Designing a nanobody against a bacterial DUF5615 domain-containing protein

The target, a bacterial DUF5615 domain-containing protein or one domain of it: MEPSVRFYTDEHISHAVAIYLRQRGVDVVTAVDAGLLGAIDEAHLSYAWKHRRVLVTRDSDFLGLNAAGHKHAGIAFVPRAISIGAVLRGLLIIHTVYSAREMRGRVEFVT

The starting nanobody binder: QVQLQESGGGLVQAGGSLRLSCAASGSIFSLNYVGWYRQAPGKQRELVAVIAGVYTVYADSVKGRFTISRDNAKNTVYLQMDSLRPEDTAVYYCNAQPRGGPGDNYWGQGTQVTVSS

Co-folded model of the target and the binder:
Amino acid sequence: MEPSVRFYTDEHISHAVAIYLRQRGVDVVTAVDAGLLGAIDEAHLSYAWKHRRVLVTRDSDFLGLNAAGHKHAGIAFVPRAISIGAVLRGLLIIHTVYSAREMRGRVEFVT
Amino acid sequence: QVQLQESGGGLVQAGGSLRLSCAASGSIFSLNYVGWYRQAPGKQRELVAVIAGVYTVYADSVKGRFTISRDNAKNTVYLQMDSLRPEDTAVYYCNAQPRGGPGDNYWGQGTQVTVSS
């Protein structure tokens, strides 16, 4: 049995996303929950890696960290122009389609 | 699996233009995203631009000068580089990730861009 995708959202992702996903049985931790508000990007990525959580972010600096070879358990990149409904739909698709192992090292654009 | 071949690099004077091409083997519809990264000697590989569906992302240093685009019929992604500066000198790499499966990324061999002052 492949482990399910779990998420970590940085401070730029609406808390409503976490609430909605949790109501659907998806395991989500926010930067507030983790005590990481205002932390540097490497801290967010390291936390997500350590806890085997896909990082949900709008910050393109994480695309650079991926390219530089930093380890991570997956990145779900949220473009600034999409609706909260599209964000929720895309994250639910990732949760359904991929195992945690399949998301390791992977970048998915939520569209 | 996916093979990526960059082309279009070369020597150009500052203020000039180049267009890089990244040709992908197989169907471009099997790719989640395609991106361009660059690496100057002694530096880390850095983001230049990414195209994913209808969305594009650019590094701040290239916004307004570089444009990423794709031609689905040719299975090719382009990077149009205008107003080139000496600091754009680097090896430019095409990168792609397949849809589904493991999180492996595929990289091309790179193409050298040299901008003389």

The site centers on the target's strand from Arg106 to Phe109, with Phe77 on another strand, loop residues including Pro79, Arg104, Gly105 and Thr111, and helical residues including Leu63, Asn66 and Ala67. Numbering runs sequentially along each chain, without an antibody scheme. All structures and outcomes here are computed predictions, untested by experiment. Each design is built on, and compared with, the current lead, initially the starting nanobody.

What does P102R, in the binder's CDR3, do?

Result: The calculation is indifferent, and the lead stays. Proline and arginine both hydrogen-bond to target Arg106 through their backbone, which may explain why the swap matters little.

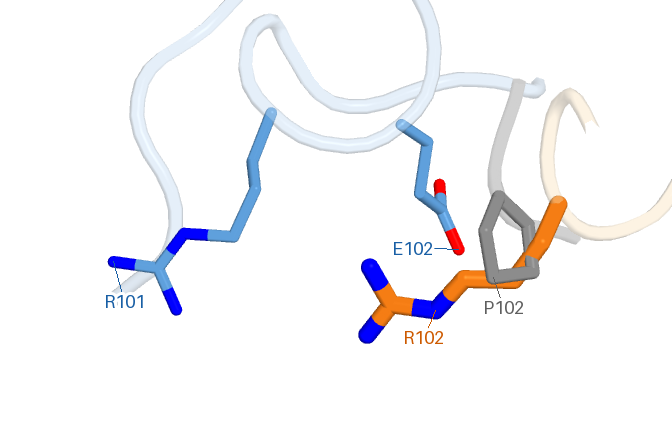
P102R near target Arg101 and Glu102, with the old side chain in gray, the new one in orange and target residues in blue. In every panel, a dashed line is a polar contact in that particular model; the text counts only contacts that most of the models share.

How does P98R, also in CDR3, fare?

Result: It is neither favored nor disfavored, and is not kept. The binder's Pro98 makes a backbone hydrogen bond to target Arg106, whereas arginine only grazes that residue. Losing the bond has no evident cost here.

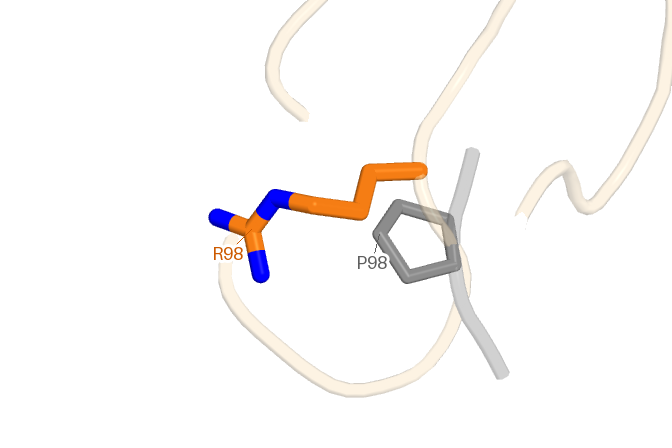
P98R, with no target residue near enough to draw.

What follows from N32P in CDR1?

Result: The calculation finds little difference, so the lead stands. Binder Asn32 hydrogen-bonds to target Glu108 and the Val107 backbone, while proline merely brushes Arg106 and Glu108. Elsewhere, binder Leu47 gains contact with target Leu63. The asparagine's bonds appear dispensable.

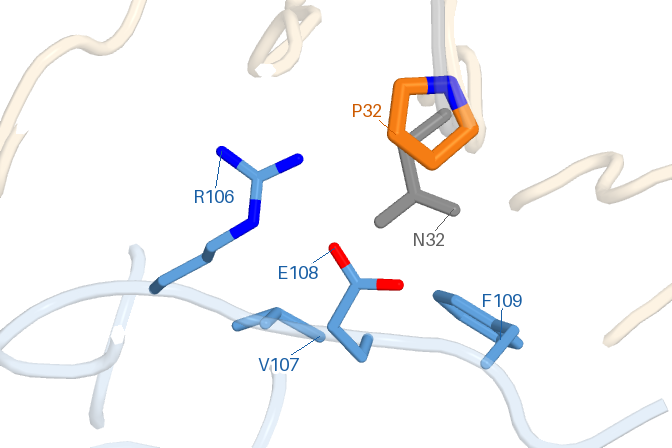
N32P beside target Arg106, Val107, Glu108 and Phe109.

What happens when CDR1 takes F29S, N32S and Y33W together?

Result: The design is favored and becomes the current lead. Position 29 has no stable target contact before or after. Ser32 gives up the asparagine's hydrogen bonds and only skims the target strand. Trp33 lies against target Val107 and Phe109, as tyrosine did, and adds a hydrogen bond to the Val107 backbone. An indole suits an exposed strand, offering both a broad face and an NH donor, but no single mutation can be credited.

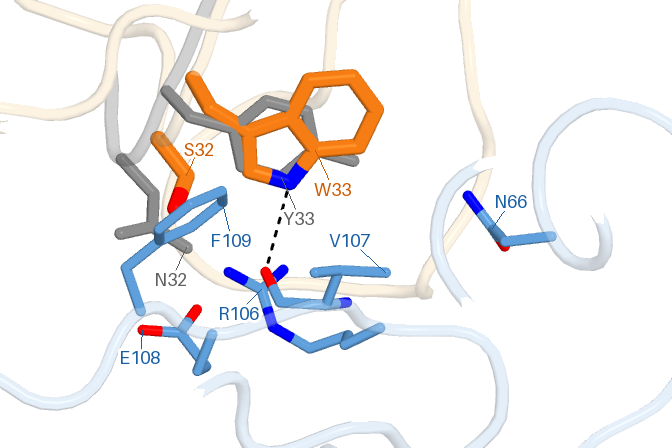
Y33W and N32S with target Asn66 and Arg106 through Phe109.

How does the calculation treat Q97A in CDR3?

Result: It is strongly disfavored and is dropped. Binder Gln97 rests against target Arg106 and hydrogen-bonds to the Val107 backbone. Alanine has neither its reach nor its amide, and the model can no longer place the binder reliably.

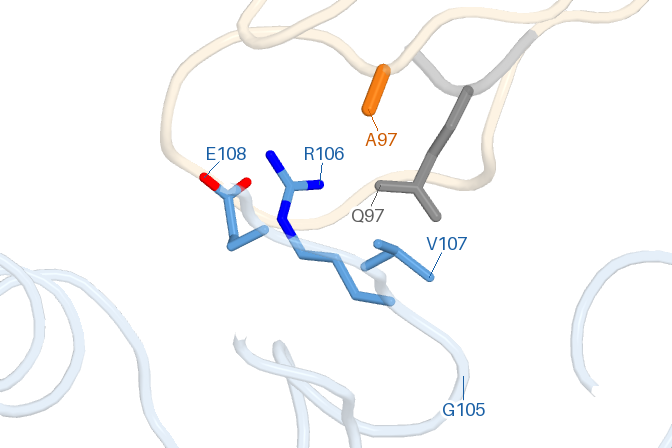
Q97A with target Gly105, Arg106, Val107 and Glu108.

And Q97N, at the same position?

Result: This too is heavily disfavored, and Gln97 stays. No dependable pose emerges. Asparagine keeps the amide but is one carbon shorter, suggesting that the group must extend far enough to meet the target backbone.

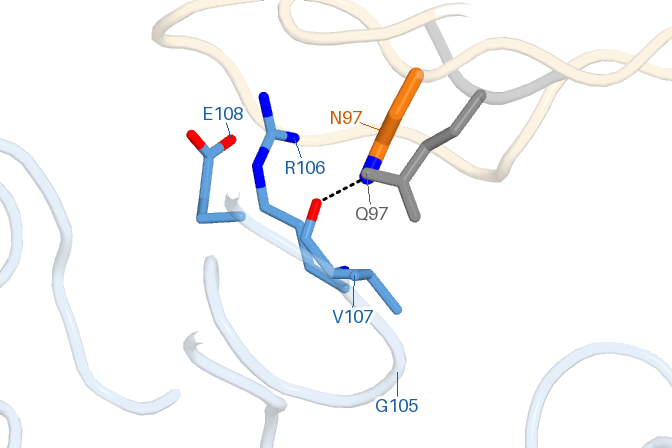
Q97N alongside target Gly105 through Glu108.

What is the effect of Y55V in CDR2?

Result: The calculation strongly favors it, making this the current lead. Tyrosine contacts target Pro79, Ile82 and Thr111, and valine keeps Pro79 and Thr111. Hydrogen bonds appear elsewhere, from binder Gln97 to the target's Gly105 backbone and from binder Asn105 to target Asn66. A compact nonpolar side chain may let the whole nanobody settle more snugly.

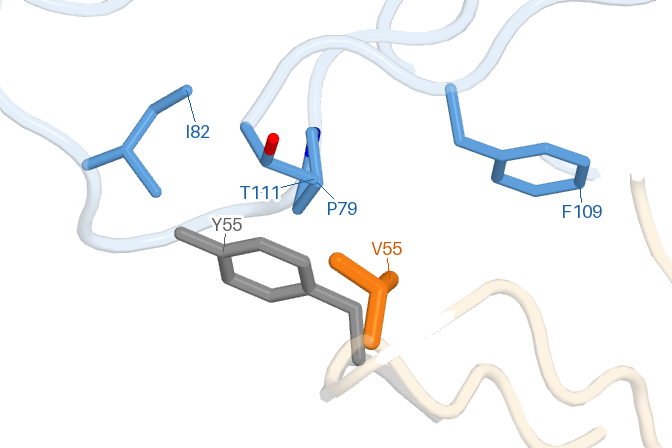
Y55V among target Pro79, Ile82, Phe109 and Thr111.

What about A52Y, nearby in CDR2?

Result: It is disfavored and left behind. Alanine sits against target Phe109, and tyrosine reaches Thr111 as well, but binder Gln97 loses its bond to target Gly105. The added bulk may nudge the binder out of position.

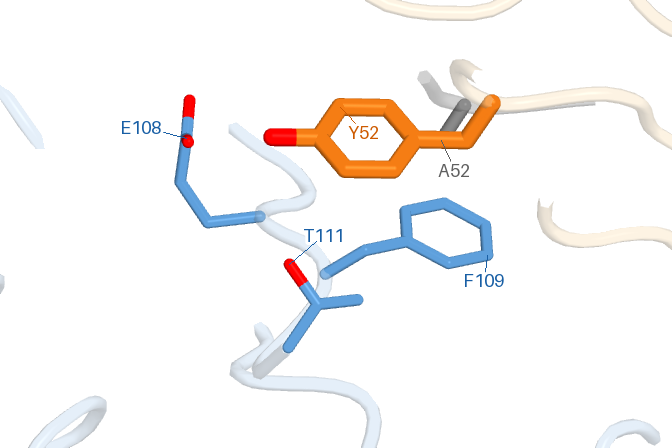
A52Y next to target Glu108, Phe109 and Thr111.

How does G103D in CDR3 compare with the lead?

Result: It is sharply disfavored, so glycine remains. Binder Gly103 lightly touches target Arg104, Gly105 and Arg106, while aspartate only grazes Arg106, forming no salt bridge. The binder loses hydrogen bonds from Tyr37 to the target's Leu63 backbone, from Gln97 to Gly105 and from Asn105 to Asn66. Its Leu47 now meets target Leu63, consistent with a shifted pose.

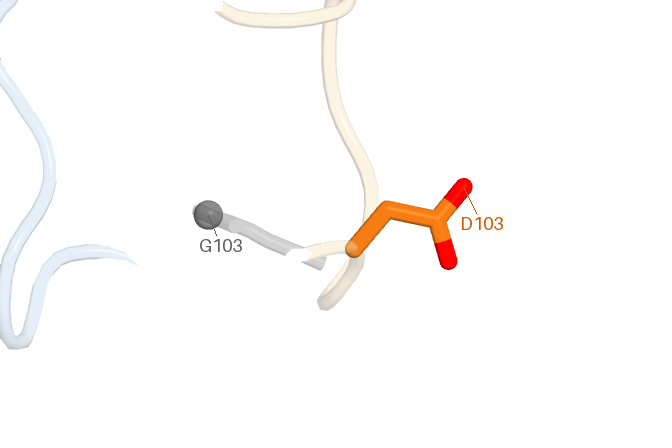
G103D, with the old binder overlaid on the new pose and no target residue within drawing range.

What does V55K do in CDR2?

Result: The calculation disfavors it by a wide margin, and Val55 is retained. Lysine keeps contact with target Thr111 but loses Pro79, and binder Gln97 no longer bonds to target Gly105. A long, charged side chain seems a poor match for the nonpolar proline ring.

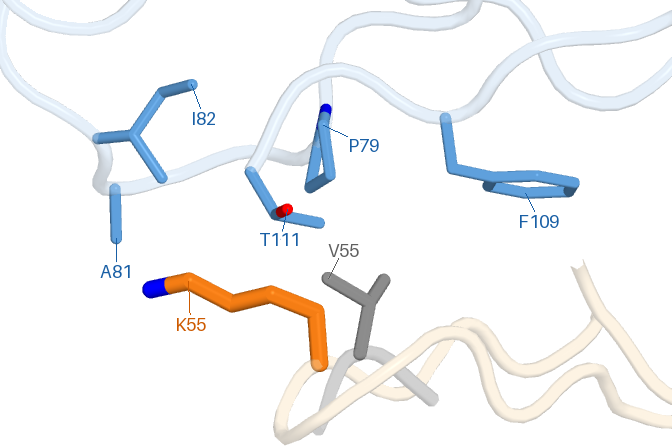
V55K with target Pro79, Ala81, Ile82, Phe109 and Thr111.

Where does G103S leave the design?

Result: It is disfavored, and the lead is unchanged. Where glycine makes only light contact, serine hydrogen-bonds to the target's Arg104 backbone and presses against Gly105 and Arg106. However, binder Asn105 loses its bond to target Asn66. Local gains may come at the expense of the loop's shape.

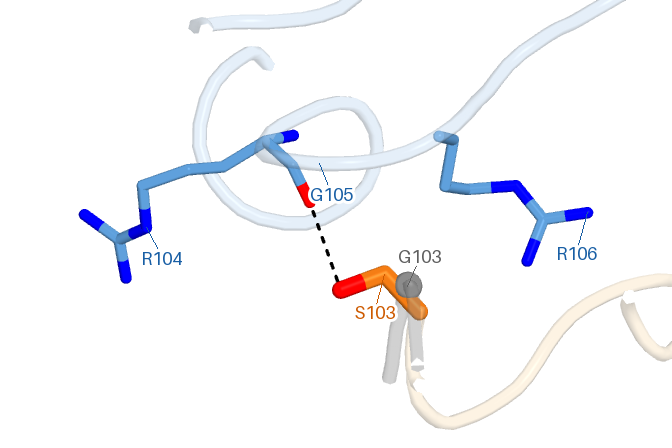
G103S beside target Arg104, Gly105 and Arg106.

How is Q97Y received?

Result: It is strongly disfavored and is discarded. In the lead, binder Gln97 bonds to the backbone of target Gly105 and Val107 and lies along Arg106. With tyrosine, the binder's placement becomes uncertain. Taken with alanine and asparagine, this suggests that both the length and the amide of glutamine matter.

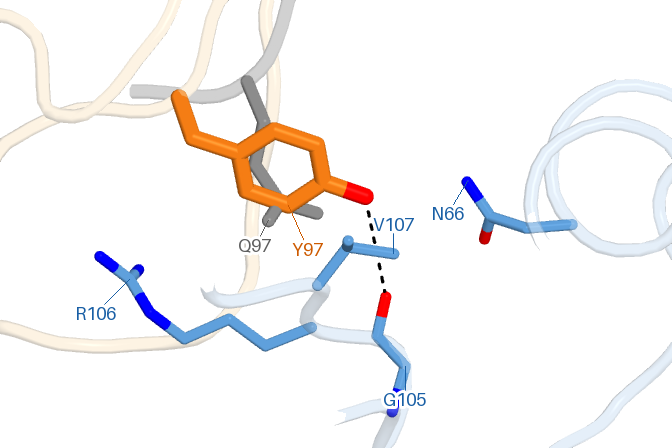
Q97Y near target Asn66, Gly105, Arg106 and Val107.

What comes of combining S32N, V57D and N105V, one in each CDR?

Result: The combination is heavily disfavored, and none of it carries forward. In the lead, binder Ser32 brushes target Val107 and Glu108, Val57 contacts target Phe77, and Asn105 bonds to target Asn66. The new design has no trustworthy pose. A charge against Phe77 and the loss of the Asn66 partner are both plausible costs, but their effects cannot be separated.

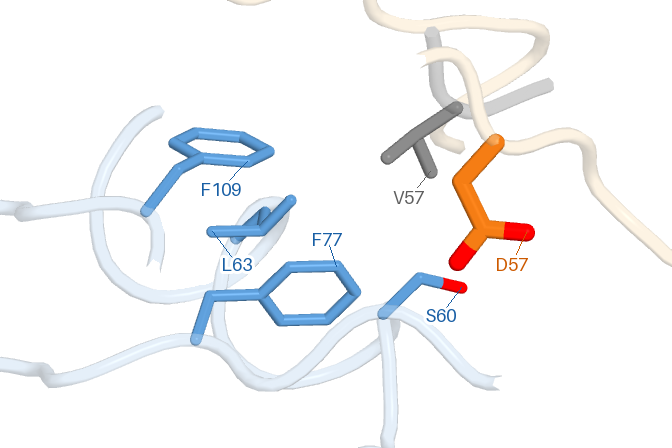
V57D with target Ser60, Leu63, Phe77 and Phe109.

What does the calculation make of G101R in CDR3?

Result: It is markedly disfavored, far behind the lead, which stays. The backbone of binder Gly101 hydrogen-bonds to target Arg106, whereas arginine only skims Arg106 and target Tyr98. As with G103D, the bonds to target Leu63, Gly105 and Asn66 vanish, and binder Leu47 meets Leu63. Lost flexibility or repulsion from this arginine-rich patch could be responsible.

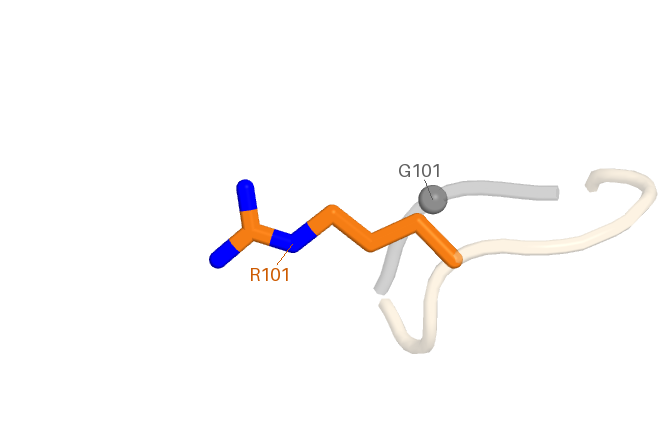
G101R, with the old binder superimposed on the new pose and no target residue close enough to show.

How does P98L in CDR3 turn out?

Result: It is favored and takes over as the current lead. Leucine makes the same backbone hydrogen bond to target Arg106 as proline, so the contacts do not explain the gain.

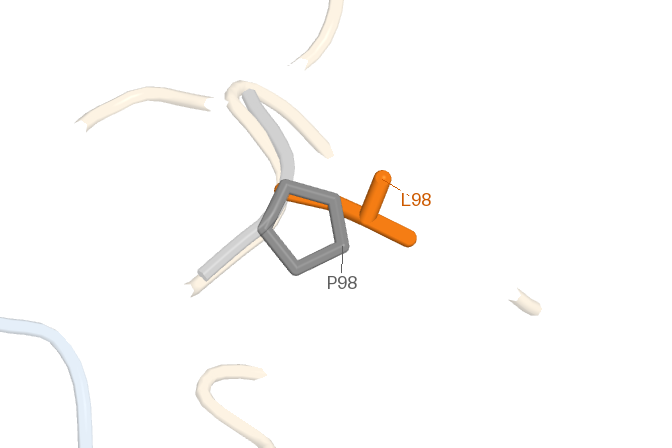
P98L, with no target residue in drawing range.

What follows from L98E?

Result: The calculation disfavors it, and Leu98 is kept. Glutamate preserves the backbone bond to target Arg106, so again the contacts offer no explanation. Its negative charge finds no salt bridge with that arginine.

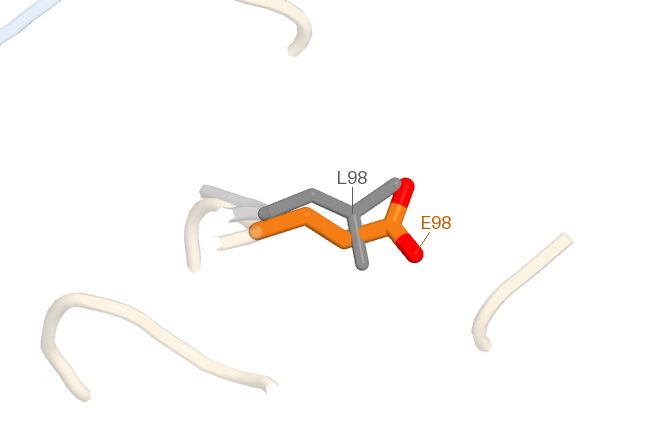
L98E, with no target residue near enough to show.

What is the effect of G103I in CDR3?

Result: It is strongly disfavored and is not adopted. Isoleucine lies more firmly than glycine against target Gly105 and Arg106, and binder Leu47 gains contact with target Leu63. Yet binder Gln97 and Asn105 lose their bonds to target Gly105 and Asn66, respectively. Charged, polar and nonpolar replacements all break the Asn66 bond, suggesting that the loop needs glycine's small size or backbone freedom.

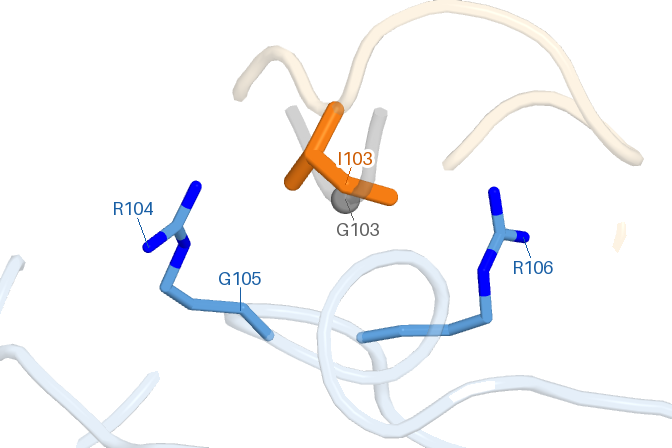
G103I with target Arg104, Gly105 and Arg106.

The best design overall carries F29S, N32S, Y33W, Y55V and P98L. The calculation strongly favors it over the start, and its predicted interface is confident.

Its sequence: QVQLQESGGGLVQAGGSLRLSCAASGSISSLSWVGWYRQAPGKQRELVAVIAGVVTVYADSVKGRFTISRDNAKNTVYLQMDSLRPEDTAVYYCNAQLRGGPGDNYWGQGTQVTVSS

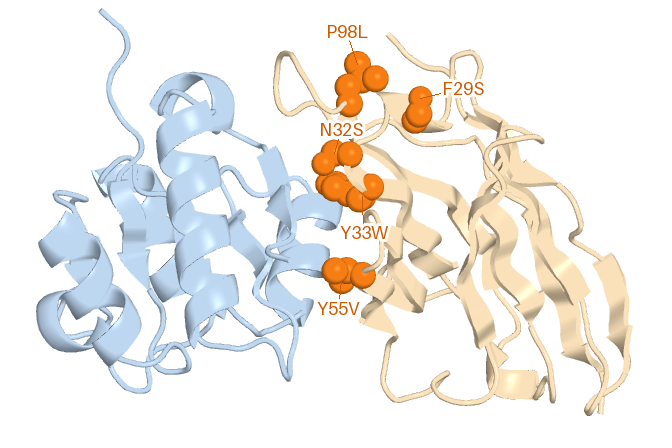
The whole final complex, with the target in pale blue, the binder in pale orange and side chains that differ from the start as orange spheres.

For this target, the predictions favor a binder that hydrogen-bonds to the backbone around Gly105 and Val107. Glutamine at binder position 97 is central, and Trp33, which arrived with other mutations, also bonds to Val107 while covering Phe109. CDR3 meets target Arg106 through the backbone of positions 98 and 100 to 102, with leucine preferred at 98 and glycine at 101 and 103.

Compact nonpolar side chains suit the neighboring surface: binder Val50 and Ala52 against target Phe109, Val55 against Pro79 and Thr111, and Val57 against Phe77. On the helical side, binder Asn105 bonds to Asn66, Tyr37 bonds to the Leu63 backbone, and Tyr37 and Trp107 contact Ala67.

The predictions argue against replacing Gln97, putting bulky residues at 52 or 55, adding side chains at 101 or 103, and placing glutamate at 98. An extra local contact tends to be a poor trade when it costs the hydrogen bonds to target Gly105 or Asn66.